Biochemist: The target is a DUF7344 domain-containing protein from Halorussus: MSNGSDRTERELRALASRERRAVLEHFVATETAVADIEVLCCKVASARADGGGESPSTDPARVELHHVHLPTLADCDLVEYDSRSGTVRYKADEAVEELLAALATFEAER

The starting nanobody, numbered sequentially along its chain, is: DVQLVESGGGLVQPGGSLRLSCAASESISSVKNMAWYRQGPGEQRELVAVIFGESTTLYADSVKGRFTISRDNAKNMVYLLMSNLRPEDTAVYYCNRILRTPWGQGTQVTVSS

Structural biologist: All the structures and binding effects here are computed predictions, not laboratory measurements.

Biochemist: The first candidate has leucine in place of Phe52, in the nanobody's CDR2. What happens?

Structural biologist: Phe52 rests against the target's Thr8 and Leu99. The candidate ranks far lower than the start and has no reliable placement on the target. Leucine is hydrophobic too, so shape may be the difficulty.

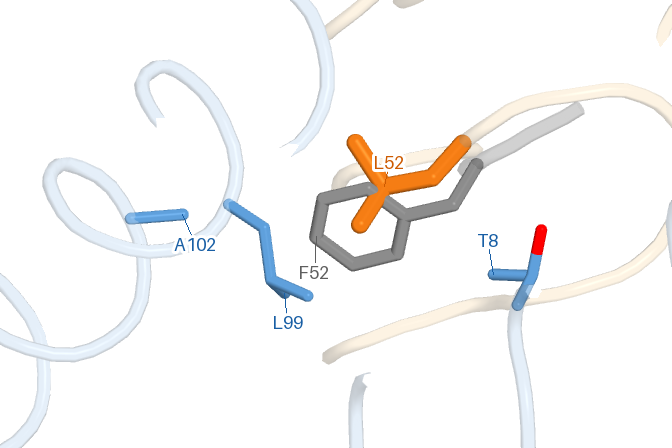
Leucine in place of Phe52, overlaid on the earlier pose near target Thr8, Leu99 and Ala102, with the old side chain gray, the new one orange and target residues blue. Dashes in these pictures mark polar contacts in a single prediction; only those that persist from model to model count as bonds in the text.

Biochemist: And lysine in place of Thr56, also in CDR2?

Structural biologist: Thr56 touches the target's Thr8. The calculation strongly disfavors this substitution, and the binding pose becomes uncertain. A long, charged side chain probably fits poorly here.

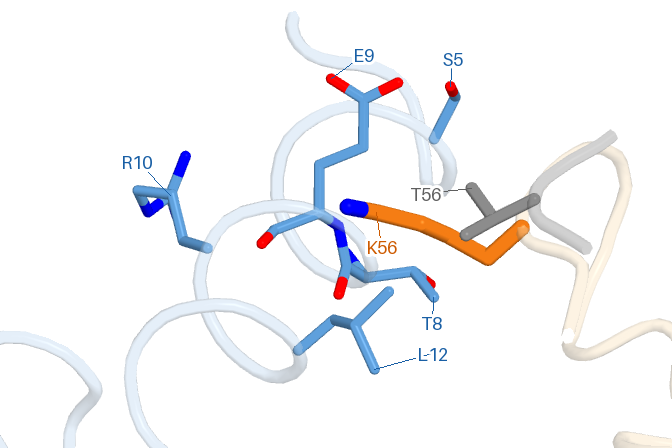
Lysine in place of Thr56, overlaid on the earlier pose near target Thr8, Glu9 and Leu12.

Biochemist: What about arginine in place of Lys32, in CDR1?

Structural biologist: Lys32 forms a salt bridge with the target's Glu11 and contacts its Ala95. This candidate ranks higher and becomes the incumbent. Arginine keeps both contacts, adding a hydrogen bond to target Thr8 and a salt bridge to Asp93. It also lies against the target's Arg7, despite their like charges. Its broad guanidinium group can engage several partners at once, which likely explains the gain.

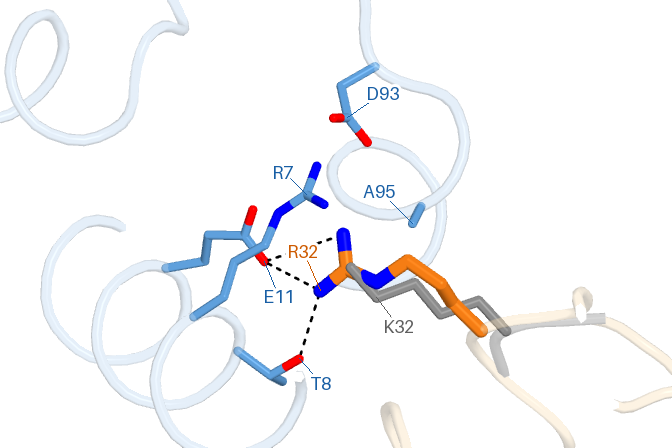
Arginine in place of Lys32, with target Arg7, Thr8, Glu11, Asp93 and Ala95.

Biochemist: Keeping Arg32, how does tryptophan in place of Leu58 fare?

Structural biologist: Leu58, in CDR2, meets the target's hydrophobic Leu103 and Phe106. The candidate is far inferior by the score, with no dependable pose. The indole ring may be too bulky for that patch.

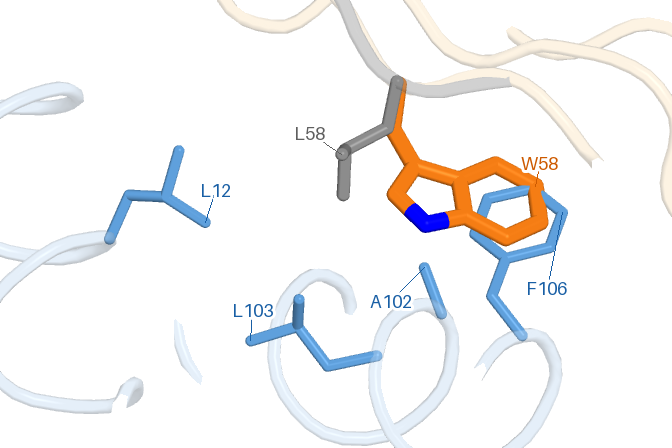
Tryptophan in place of Leu58, overlaid on the earlier pose near target Leu103 and Phe106.

Biochemist: Next is valine in place of Phe52.

Structural biologist: In the incumbent, Phe52 touches target Thr8, Leu99 and Ala102. Valine is predicted to stabilize the complex, so this is the new incumbent. It retains Thr8 and Leu99, and the nanobody's Asn33 now reaches Leu99 too. Meanwhile, Arg32 loses its packing with target Arg7 and its bridge to Asp93, and Leu58 leaves target Leu103. A compact, beta-branched side chain may seat better against the helices, though the contacts alone don't explain the gain.

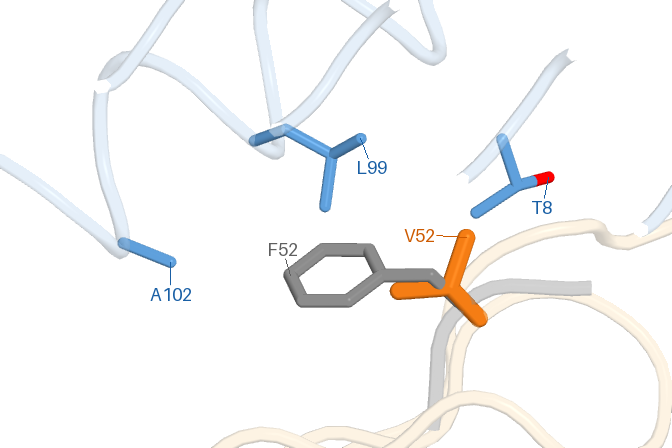
Valine in place of Phe52, with target Thr8, Leu99 and Ala102.

Biochemist: With Arg32 and Val52 carried forward, what does arginine in place of Val52 do?

Structural biologist: Valine sits on the target's Thr8 and Leu99. This candidate ranks far below the incumbent. Arginine keeps those contacts and adds a salt bridge to target Glu11, but the nanobody's Leu47 and Val50 lose target Thr105 and Phe106, respectively. Accommodating the long side chain may loosen that neighboring packing.

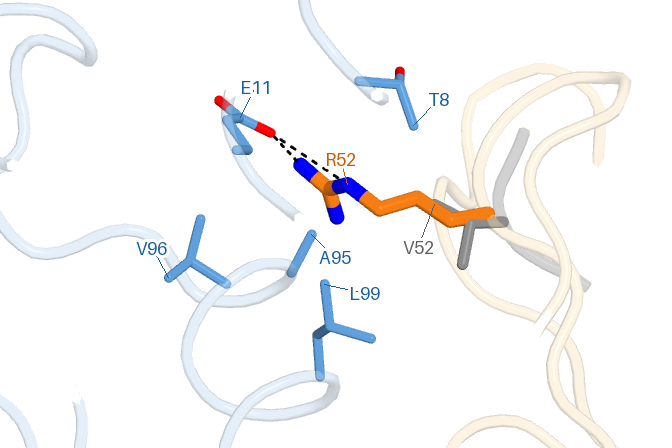
Arginine in place of Val52, with target Thr8, Glu11 and Leu99.

Biochemist: And asparagine in place of Arg32?

Structural biologist: Arg32 pairs with the target's Glu11, hydrogen-bonds to Thr8 and touches Ala95. The substitution is predicted to destabilize the complex greatly. Asparagine retains only Ala95, presumably lacking the reach and charge for the rest. New salt bridges from the nanobody's Arg97 to target Glu94 and Glu98 do not compensate.

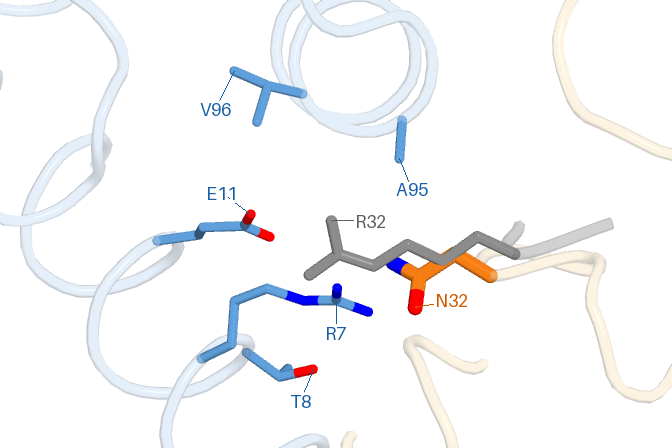
Asparagine in place of Arg32, with target Thr8, Glu11 and Ala95.

Biochemist: In CDR3, what about methionine in place of Ile98?

Structural biologist: The nanobody's Ile98 leans on the target's Glu98. By the score, methionine is much inferior. It still touches Glu98, but despite gains elsewhere, the nanobody's Leu47 and Val50 again lose target Thr105 and Phe106. Isoleucine's stiffer, branched shape may help position the interface.

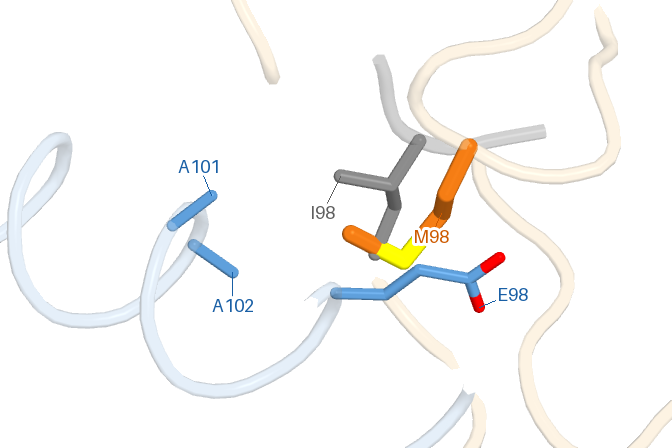
Methionine in place of Ile98, with target Glu98, Ala101 and Ala102.

Biochemist: How about valine in place of Thr56?

Structural biologist: Threonine contacts the target's Thr8. The two designs rank about level, and the incumbent stays. Valine makes the same contact with nearly the same shape, suggesting that compactness matters here and the hydroxyl is dispensable.

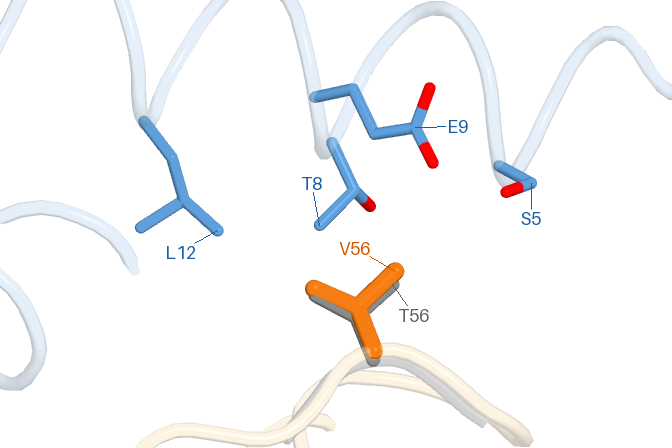
Valine in place of Thr56, with target Thr8 and Leu12.

Biochemist: And serine in place of Arg32?

Structural biologist: Arginine's partners are target Glu11, Thr8 and Ala95. Serine is heavily disfavored by the calculation, which finds no convincing pose. Like asparagine, it is probably too short, and it cannot form the salt bridge.

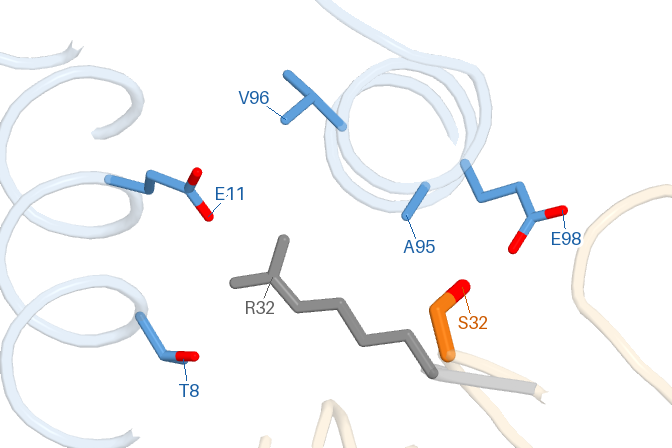
Serine in place of Arg32, overlaid on the earlier pose near target Thr8, Glu11 and Ala95.

Biochemist: What comes of histidine in place of Ile98?

Structural biologist: Isoleucine's contact is with target Glu98. Histidine ranks much lower. Yet it keeps that contact, hydrogen-bonds to the Glu98 backbone and reaches target Ala101 and Ala102. As with methionine, the nanobody's Val50 loses target Phe106, so local gains may come at the expense of the wider fit.

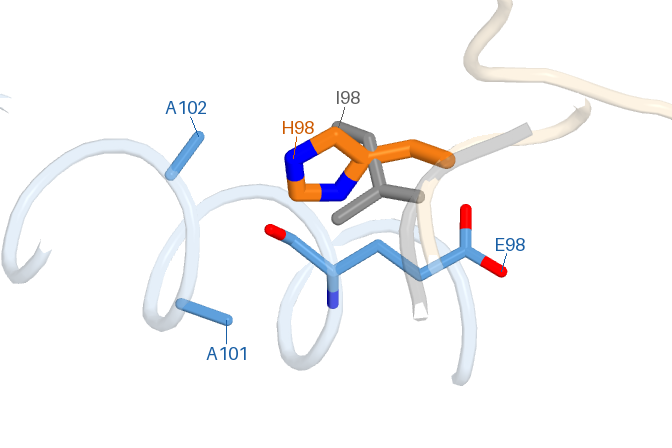
Histidine in place of Ile98, with target Glu98, Ala101 and Ala102.

Biochemist: Still in CDR3, what about isoleucine in place of Arg100?

Structural biologist: Arg100 makes salt bridges with the target's Glu94 and Glu98. A large destabilization of the complex is predicted. Isoleucine finds no lasting contact with the target, probably because a nonpolar group offers little to two carboxylates.

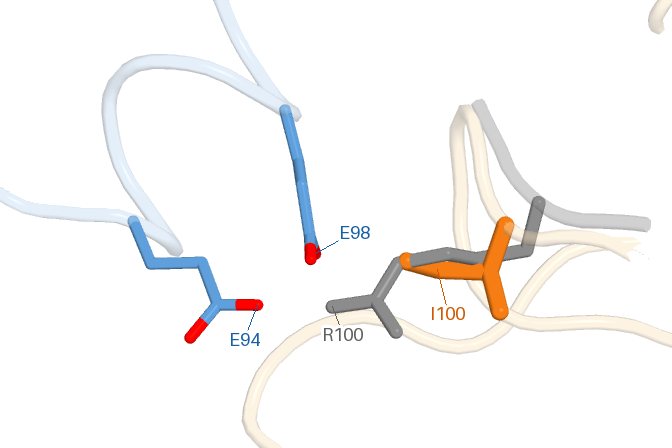
Isoleucine in place of Arg100, with target Glu94 and Glu98.

Biochemist: And leucine in place of Arg100?

Structural biologist: The same two salt bridges are at stake, and this candidate is also far inferior by the score. Leucine makes no persistent target contact. The nanobody's Arg97 takes over both glutamates without rescuing the design, suggesting that where the positive charge comes from matters.

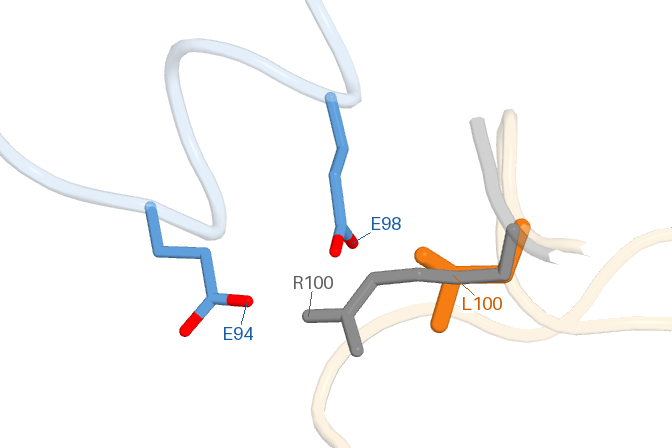
Leucine in place of Arg100, with target Glu94 and Glu98.

Biochemist: Back in CDR1, how does glutamine in place of Asn33 compare?

Structural biologist: Asn33 hydrogen-bonds to the target's Glu98 and the backbone of Ala95, and touches Leu99. The calculation has no real preference, so the incumbent remains. Glutamine gives up Leu99 but keeps both hydrogen bonds, which suggests the amide is what counts.

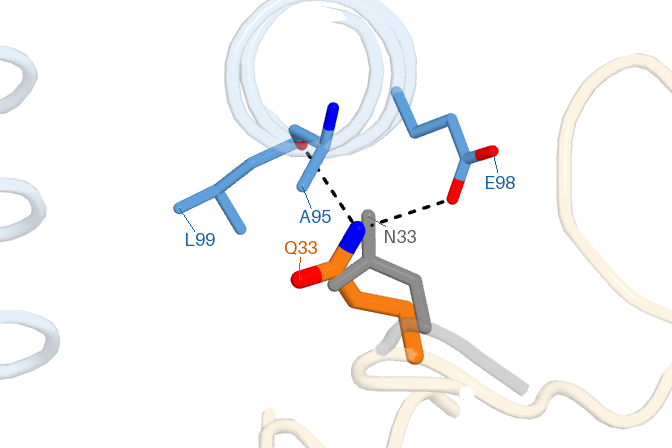
Glutamine in place of Asn33, with target Ala95, Glu98 and Leu99.

Biochemist: What about arginine in place of Asn33?

Structural biologist: Asparagine's amide links target Ala95 and Glu98, beside Leu99. Arginine ranks far lower, with no trustworthy pose. Although the target's Glu98 offers an opposite charge, the site may be too confined for so long a side chain.

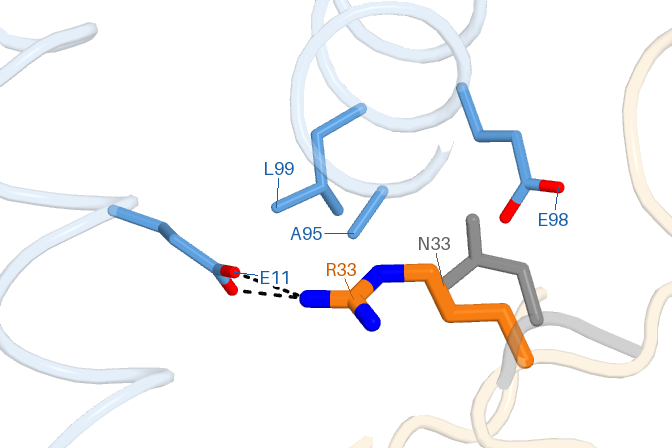
Arginine in place of Asn33, with target Ala95, Glu98 and Leu99.

Biochemist: And tryptophan in place of Arg32?

Structural biologist: Arg32 engages target Glu11, Thr8 and Ala95. The calculation disfavors tryptophan by a wide margin and cannot place the nanobody with confidence. Bulk apparently cannot replace a flexible, positively charged side chain.

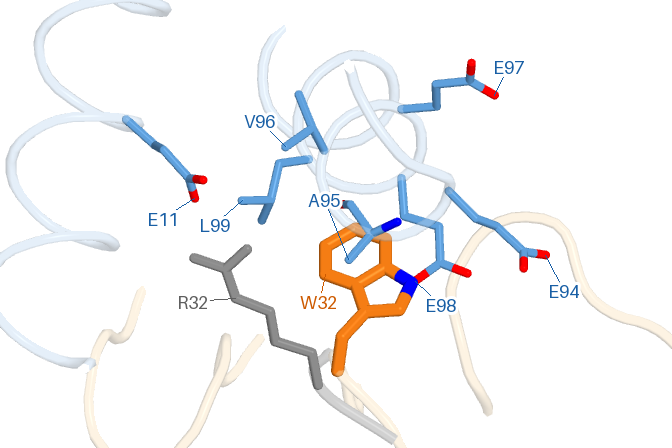
Tryptophan in place of Arg32, overlaid on the earlier pose near target Glu11 and Ala95.

Biochemist: What happens with leucine in place of Val52?

Structural biologist: Valine touches the target's Thr8 and Leu99. Leucine ranks lower than the incumbent. It keeps Leu99 but trades Thr8 for target Leu12, as does the nanobody's Thr56, while Asn33 loses Leu99. Since leucine also trails the larger phenylalanine, shape seems to matter more than size alone.

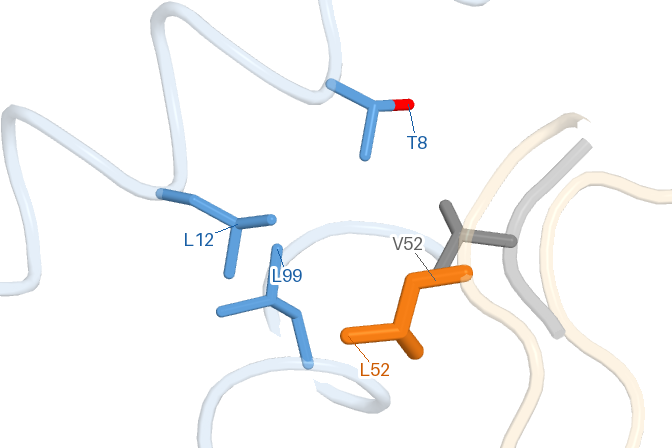
Leucine in place of Val52, with target Thr8, Leu12 and Leu99.

Biochemist: Which design is best overall?

Structural biologist: The one with arginine in place of Lys32 and valine in place of Phe52. It ranks far higher than the start, although its predicted interface is only moderately confident: DVQLVESGGGLVQPGGSLRLSCAASESISSVRNMAWYRQGPGEQRELVAVIVGESTTLYADSVKGRFTISRDNAKNMVYLLMSNLRPEDTAVYYCNRILRTPWGQGTQVTVSS

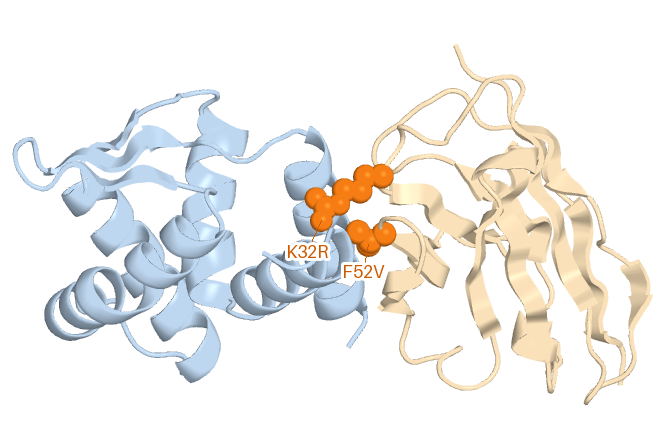
The final complex, with the target pale blue, the nanobody pale orange and the substituted Arg32 and Val52 side chains as orange spheres.

Biochemist: What does this target want from a binder?

Structural biologist: The predictions favor positive charges directed at its acidic side chains: arginine at nanobody position 32 for target Glu11, and at 100 for target Glu94 and Glu98. Position 33 suits a neutral amide, asparagine or glutamine, that hydrogen-bonds to the target's Glu98 and Ala95 backbone.

Against the helices, they favor compact, beta-branched nanobody residues: valine at 52 on target Thr8 and Leu99, threonine or valine at 56 on Thr8, and isoleucine at 98 on Glu98. The nanobody's Leu47, Val50 and Ala60 cover target Phe106, and its Asp61 pairs with target Arg110, though no candidate varies those positions.

They disfavor removing the charge at nanobody positions 32 or 100, long basic side chains at 33, 52 or 56, leucine at 52, tryptophan at 58, and methionine or histidine at 98. An extra salt bridge or hydrogen bond does not appear to pay when packing around the target's Phe106 is lost.